The target was an XRE family transcriptional regulator from Massilia.

Target sequence: MSTTTTDRKFVTIDVNNPAYNVGELLDTVMAKLAVKNDAALSRELGVSPTIVSNIRNVKVALSAAMMIRIHDVADMSITTIRSFLIAPPK

Starting antibody Fv, numbered sequentially along each chain: VH: EVQLVQSGAEVKKPGESLKISCKGSGYNFQRYMIGWVRQMPGKGLEWMGIIRVFDSEIRYSPSFQGQVTISADKSITTAYLQWSSLKASDTAMYYCARIRYRNGIWYFDLWGQGTLVTVSS VL: DIVMTQTPLSSPVTLGQPASISCRSSQSITDDDGDSYLSWLQQRPGQPPRLLIYEGSKRLSGVPDRFSGSGAGTDFTLKISRVEAEDVGVYYCMQTRQSPWTFGGGTKVEIK

Structure prediction before any mutation:
Amino acid sequence: MSTTTTDRKFVTIDVNNPAYNVGELLDTVMAKLAVKNDAALSRELGVSPTIVSNIRNVKVALSAAMMIRIHDVADMSITTIRSFLIAPPK
Amino acid sequence: EVQLVQSGAEVKKPGESLKISCKGSGYNFQRYMIGWVRQMPGKGLEWMGIIRVFDSEIRYSPSFQGQVTISADKSITTAYLQWSSLKASDTAMYYCARIRYRNGIWYFDLWGQGTLVTVSS
Amino acid sequence: DIVMTQTPLSSPVTLGQPASISCRSSQSITDDDGDSYLSWLQQRPGQPPRLLIYEGSKRLSGVPDRFSGSGAGTDFTLKISRVEAEDVGVYYCMQTRQSPWTFGGGTKVEIK
Repeated sequence: MSTTTTDRKFVTIDVNNPAYNVGELLDTVMAKLAVKNDAALSRELGVSPTIVSNIRNVKVALSAAMMIRIHDVADMSITTIRSFLIAPPK
Repeated sequence: EVQLVQSGAEVKKPGESLKISCKGSGYNFQRYMIGWVRQMPGKGLEWMGIIRVFDSEIRYSPSFQGQVTISADKSITTAYLQWSSLKASDTAMYYCARIRYRNGIWYFDLWGQGTLVTVSS
Repeated sequence: DIVMTQTPLSSPVTLGQPASISCRSSQSITDDDGDSYLSWLQQRPGQPPRLLIYEGSKRLSGVPDRFSGSGAGTDFTLKISRVEAEDVGVYYCMQTRQSPWTFGGGTKVEIK
């Protein structure tokens, strides 16, 4: 092994960036899971409705742990999830 | 500006293949579904099917299952509708539309300009 | 399949007067929360369809307030309070309650 993978460059999620569109992400996840609202989404994700509401209203940033939950529950790649939250590459 | 731009009009003969395109610009293309709608001359609108762009999941109307192929290439922000063997009854205007999801409800909020396909011997 | 029936087929209207378009579905397209899976589209002559109303009654941004949608269950109405020349065209209702998604047959609005 000539290199390790632990030193990868990380793109920081900025909730104030115009590309941060967590509402569209949550709506996409709801569509894929065939659930109608944030309460039903919270049950599918195994979190309280308050957590989903706070994420949607940008009271808290979408955490890495929540991205992993969405990945596992909705069968969405991390790359796709992040595409709702960061500017597209040049 | 946010738009869907479709490929130009086609004049074809029965039995020929055809692939028409719908290019999205000004928005994150893979966040939405793309639907196709047929309008035969002088007739109303018919839903043909949809594709979820980010994972290429497709759902056809039963009337169009096996009759057309819907696909997308998210790297060039383009959706496609194609026929392996055209029939004269395929003569119609074909629209693509972006499908938005809100409050558990799907609706077609952005439409392409249409592609006229004429199939005649 | 959910059949969407529009009446009238043609609605000639005097400029500045109201128009009313009916759409009926063969089964309810309103869910238990009261949300309606009904859109209204406008197709001006030679143009693609354009969304006017979604969720039965919600006006898309940029659509003039003379357009209003109402109804629930199986019966829906699009009203134009004062018809203008630019409102000439064919109006379609569309349901997305269940697959296949279906359109009404259209109602032609024209100036008499």

All structures and binding effects described here were computed, not measured.

The first design combined heavy-chain Tyr32→Thr in CDR-H1 and Asp55→Gly in CDR-H2. The tyrosine had grazed target Glu24, and the aspartate had formed a salt bridge with target Lys32. Set against the starting Fv, its parent, the design was inferior in predicted binding. It could not be placed reliably on the target, so neither edit could be singled out.

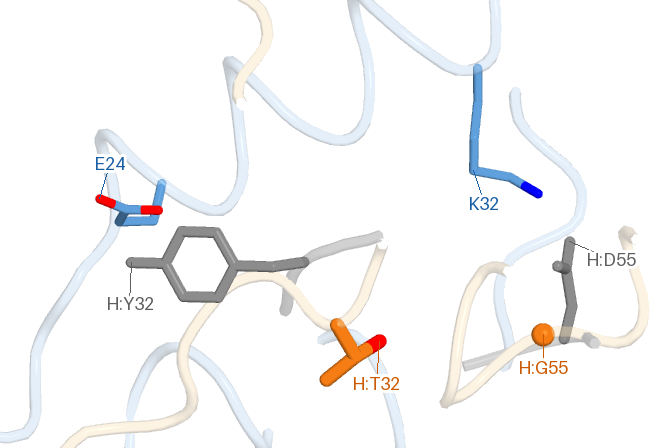
Heavy-chain Tyr32→Thr and Asp55→Gly, with old side chains gray, new ones orange, and target Glu24 and Lys32 blue. Each close-up shows one of several predicted models, with close polar atoms joined by dashes; some don't hold up in repeat predictions, and the text doesn't count them.

Heavy-chain Arg31→Leu replaced a CDR-H1 arginine that lay against target Phe84 and hydrogen-bonded to the target backbone at Ala19, Ser83 and Phe84. This design was predicted to bind better and became the parent. Leucine packed against target Asn21 and Phe84, suggesting that nonpolar packing suited this site better than a flexible, charged side chain.

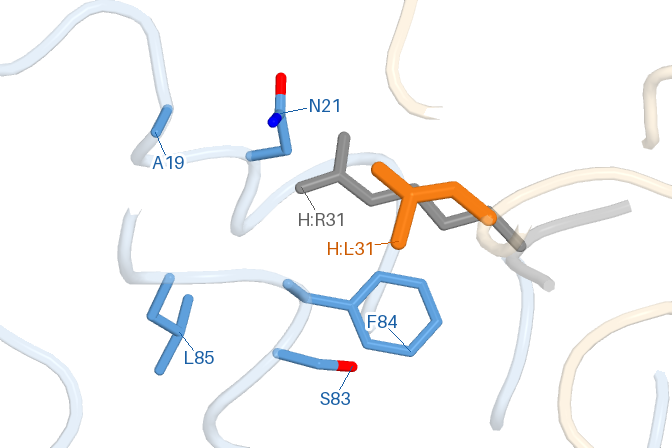
Heavy-chain Arg31→Leu with target Ala19, Asn21, Ser83 and Phe84.

Heavy-chain Tyr32→Pro and Phe54→Trp were tried together. The tyrosine had rested on target Glu24, and the CDR-H2 phenylalanine on target Thr28, Met76, Thr80 and Phe84. The pair reduced predicted binding. Proline only brushed target Glu24 and Thr28, tryptophan kept just Thr28 and Thr80, and heavy-chain Leu31 lost Phe84. Proline may have distorted the loop, or the larger ring may have fitted poorly.

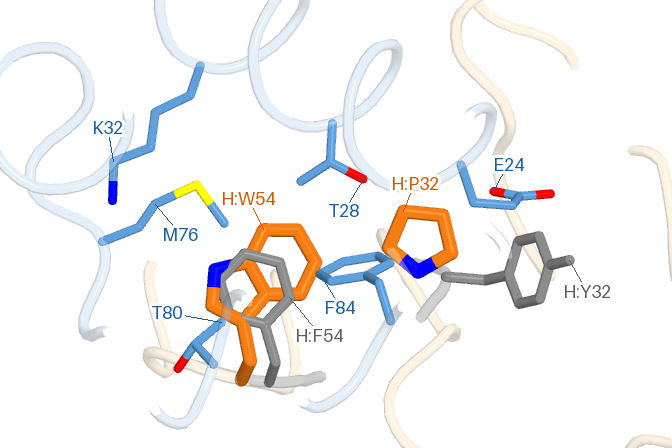
Heavy-chain Tyr32→Pro and Phe54→Trp with target Glu24, Thr28, Met76, Thr80 and Phe84.

Light-chain Asp31→Gly removed a CDR-L1 carboxylate paired with target Lys36. Compared with the parent, computed binding was inferior. Glycine made no lasting contact, and the two nearby light-chain aspartates apparently could not make up for the missing salt bridge.

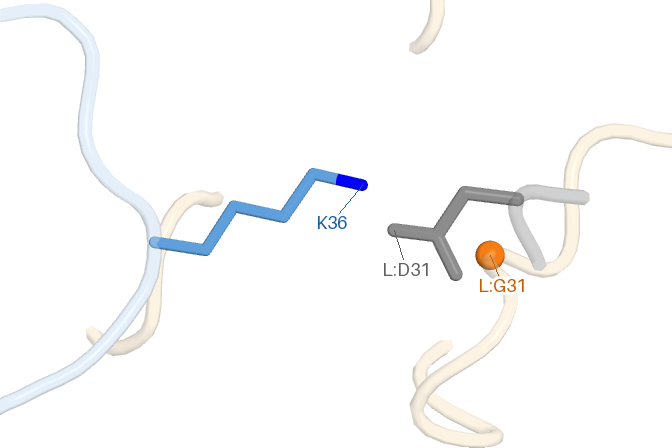
Light-chain Asp31→Gly with target Lys36.

Heavy-chain Leu31→Phe was combined with light-chain Asp31→Arg. The leucine had contacted target Asn21 and Phe84, and the aspartate target Lys36. The design was predicted to bind far worse than the parent, and no dependable bound structure emerged. Repulsion between arginine and Lys36 was plausible, although the bulkier phenylalanine could also have contributed.

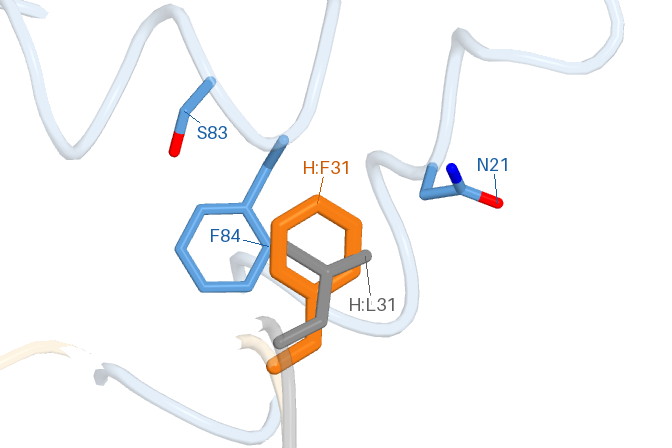
Heavy-chain Leu31→Phe with target Asn21, Ser83 and Phe84.

Heavy-chain Met33→Tyr changed a CDR-H1 residue with no consistent target contact. The edit improved predicted binding and was carried forward. Tyrosine lightly touched the helical target residues Thr28 and Ala31, so its rigid ring may have filled spare space or supported neighbouring loops.

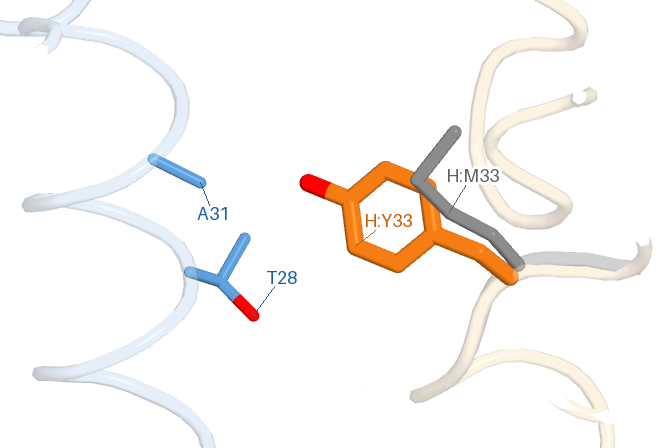
Heavy-chain Met33→Tyr with target Thr28 and Ala31.

The next design paired heavy-chain Leu31→Ile with light-chain Ser99→Gly in CDR-L3. The leucine had packed against target Asn21 and Phe84, whereas the serine had no stable contact. Predicted binding was far superior, and this design became the parent. Isoleucine kept both contacts and added target Glu24, while glycine remained unengaged. Heavy-chain Asn28 gained a hydrogen bond to the target Ser83 backbone and packing with Pro88, and heavy-chain Arg102 gained a salt bridge to Glu24. The loops may have settled more favorably, but neither edit could be credited alone.

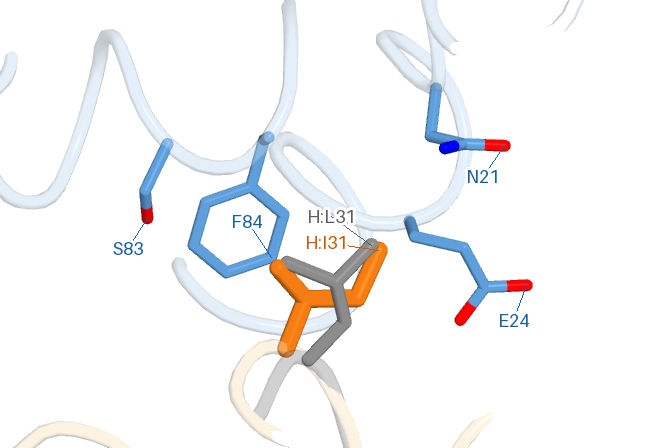
Heavy-chain Leu31→Ile with target Asn21, Glu24 and Phe84.

Heavy-chain Asp109→Glu lengthened a CDR-H3 side chain that had no persistent target contact. The design was predicted to bind about as well as the parent, which was retained. Glutamate also found no partner, consistent with a charge-preserving edit outside the interface.

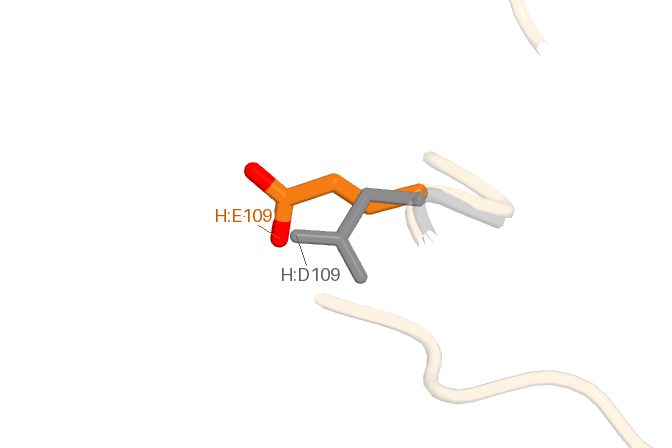
Heavy-chain Asp109→Glu, with no target residue near enough to be drawn.

Heavy-chain Ile31→Leu and Tyr32→Thr altered two neighbours that both touched target Glu24, with the isoleucine also reaching Asn21 and Phe84. Together they sharply reduced modelled binding. Leucine kept the same partners, but threonine disengaged, and heavy-chain Asn28 lost target Ser83 and Pro88. The tyrosine ring may have helped position CDR-H1, although its effect was not separated from that of the isoleucine.

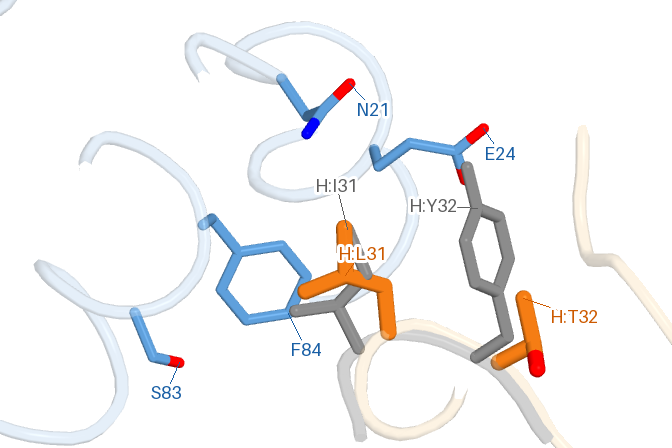
Heavy-chain Ile31→Leu and Tyr32→Thr with target Asn21, Glu24, Ser83 and Phe84.

Heavy-chain Arg100→Phe replaced a CDR-H3 arginine salt-bridged to target Glu24. Against the parent, its predicted binding proved inferior. Phenylalanine held no contact, heavy-chain Arg102 also lost its bridge to Glu24, and heavy-chain Asn28 left target Pro88. A nonpolar ring was probably a poor match for this acidic surface.

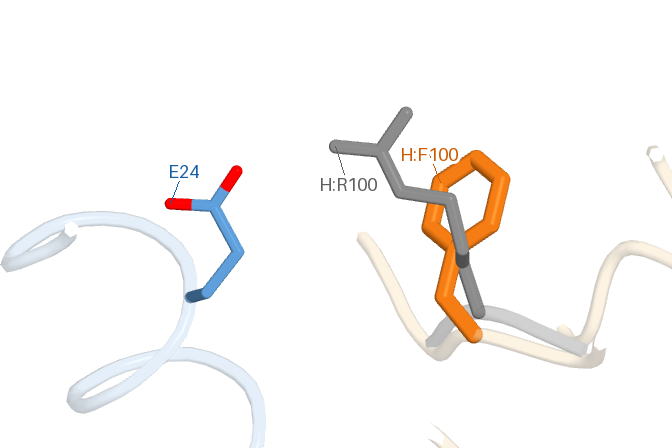
Heavy-chain Arg100→Phe with target Glu24.

Heavy-chain Tyr33→Leu removed the ring that skimmed target Thr28 and Ala31. The design was expected to bind worse than the parent. Leucine made no sustained contact, and heavy-chain Arg102 lost its salt bridges to target Glu24 and Asp27, suggesting that a smaller aliphatic group filled this space less well.

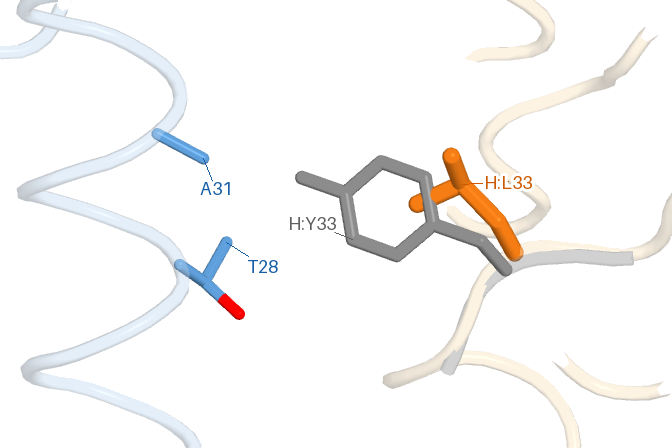
Heavy-chain Tyr33→Leu with target Thr28 and Ala31.

Heavy-chain Arg100→Lys exchanged an arginine paired with target Glu24 for another basic residue. This did essentially nothing to predicted binding, and the parent was kept. Lysine only grazed Glu24. Taken with the phenylalanine result, this suggested that positive charge mattered more here than a well-formed salt bridge.

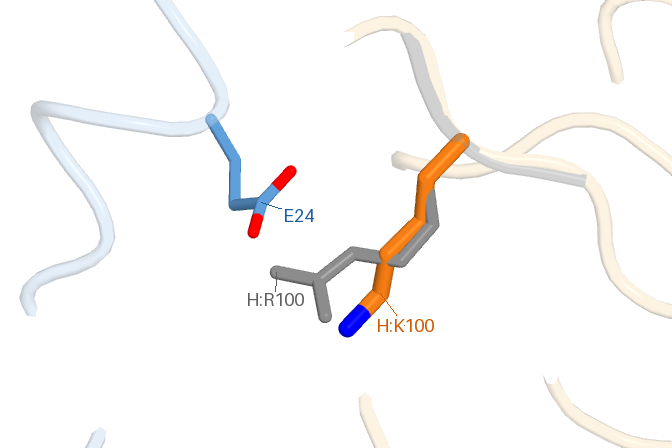
Heavy-chain Arg100→Lys with target Glu24.

Heavy-chain Arg102→Asn changed the CDR-H3 residue that bridged target Glu24 and Asp27. Its computed binding was inferior to the parent's. Asparagine hydrogen-bonded to Asp27 alone, and the short, neutral amide probably could not replace the attraction to both carboxylates.

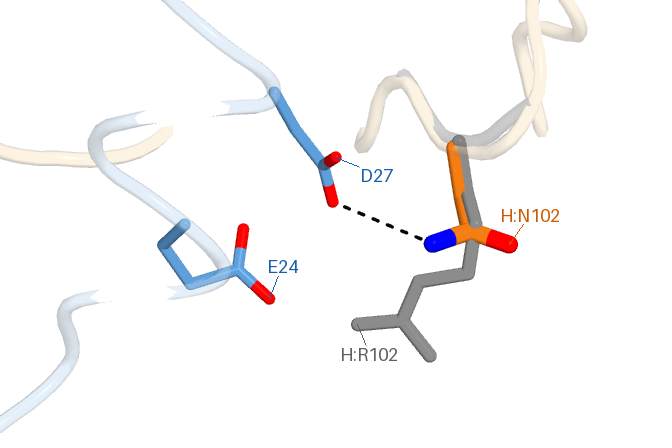
Heavy-chain Arg102→Asn with target Glu24 and Asp27.

Heavy-chain Phe54→Asn and Arg102→Tyr replaced, respectively, the ring lying on target Thr28, Met76, Thr80 and Phe84 and the charge paired with Glu24 and Asp27. Next to the parent, the design was predicted to bind far worse. Asparagine retained only Phe84 and added a hydrogen bond to target Ser83, while tyrosine scarcely reached Asp27. Heavy-chain Asn28 lost target Ser83 and Pro88. New contacts from heavy-chain Gln30 to the Ser83 backbone and heavy-chain Asp55 to Thr80 apparently did not offset the lost packing and charge.

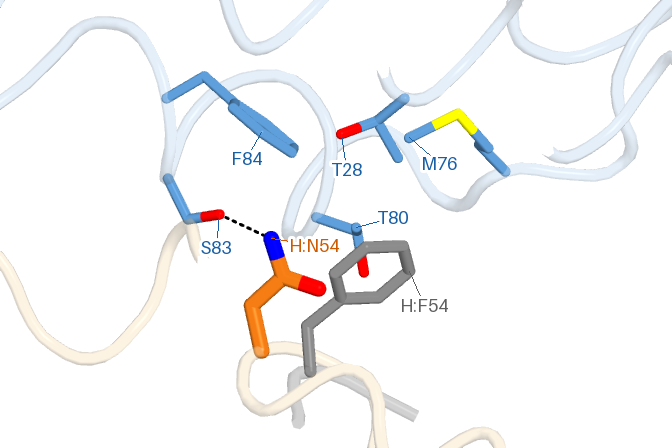
Heavy-chain Phe54→Asn with target Thr28, Met76, Thr80, Ser83 and Phe84.

Heavy-chain Asn28→Leu replaced the CDR-H1 amide that hydrogen-bonded to the target Ser83 backbone and rested against Pro88. The edit greatly reduced predicted binding. Leucine, similar in size but nonpolar, kept the Pro88 contact, leaving the lost hydrogen bond as the likely cause.

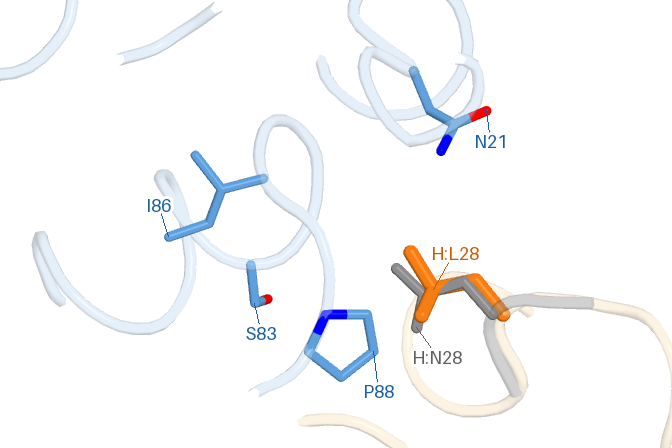
Heavy-chain Asn28→Leu with target Ser83 and Pro88.

Heavy-chain Tyr33→Met restored the starting residue in place of the ring bordering target Thr28 and Ala31. Set against the parent, modelled binding was inferior. Methionine again made no regular contact, supporting the inference that a ring occupied this site better than an aliphatic chain.

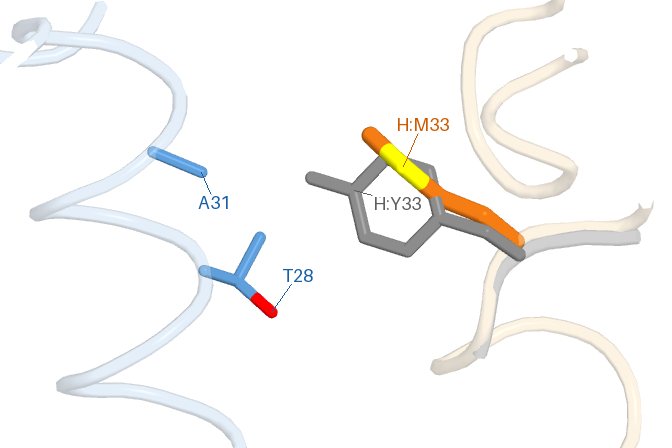
Heavy-chain Tyr33→Met with target Thr28 and Ala31.

Heavy-chain Tyr32→Ile was combined with Asn103→Gln in CDR-H3. The tyrosine had lain against target Glu24, and the asparagine had just reached target Lys36. The design was predicted to bind worse than the parent. Isoleucine packed against target Glu24 and Phe84, and glutamine brushed target Asp27, Met30, Lys36, Asn37, Asp38 and Arg56. However, heavy-chain Asn28 lost its hydrogen bond, and heavy-chain Ile31 lost target Asn21 and Glu24. These CDR-H1 losses probably outweighed the new, mostly glancing contacts.

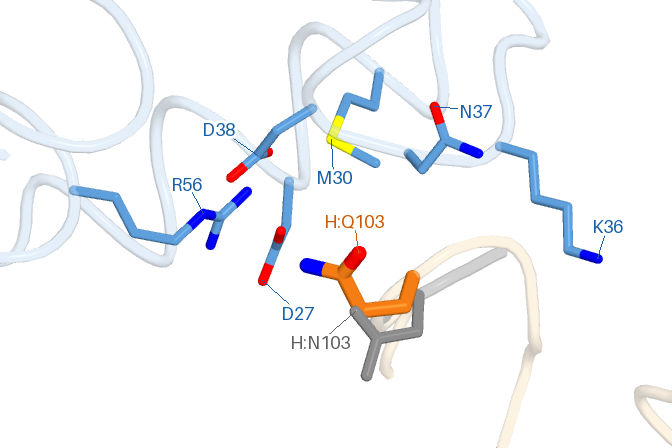
Heavy-chain Asn103→Gln with target Asp27, Met30, Lys36, Asn37, Asp38 and Arg56.

The best design overall carried heavy-chain Arg31→Ile and Met33→Tyr and light-chain Ser99→Gly. It was predicted to bind far better than the starting Fv, with a confidently modelled interface.

Final sequence: VH: EVQLVQSGAEVKKPGESLKISCKGSGYNFQIYYIGWVRQMPGKGLEWMGIIRVFDSEIRYSPSFQGQVTISADKSITTAYLQWSSLKASDTAMYYCARIRYRNGIWYFDLWGQGTLVTVSS VL: DIVMTQTPLSSPVTLGQPASISCRSSQSITDDDGDSYLSWLQQRPGQPPRLLIYEGSKRLSGVPDRFSGSGAGTDFTLKISRVEAEDVGVYYCMQTRQGPWTFGGGTKVEIK

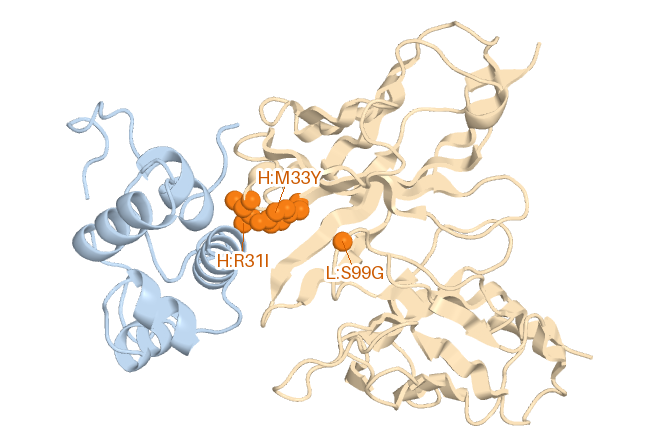
The final complex, with the target pale blue, the binder pale orange and side chains differing from the start as orange spheres.

For this target, the predictions favored complementary charge at two sites. Heavy-chain Arg102 and either arginine or lysine at position 100 suited the helical surface bearing target Glu24 and Asp27, while light-chain Asp31, accompanied by Asp33 and Asp35, paired with target Lys36. Around target Phe84, they favored a branched nonpolar residue at heavy-chain position 31, isoleucine in the best design, and heavy-chain Asn28 for its hydrogen bond to the target Ser83 backbone. They also favored heavy-chain Tyr33 and, on the evidence of paired edits only, Tyr32 and Phe54. Heavy-chain Tyr101 and Trp106 covered target Ala31 but were never varied. The predictions argued against removing the paired charges, replacing the tested rings with smaller side chains, or giving up the Asn28 hydrogen bond for nonpolar packing or scattered light contacts.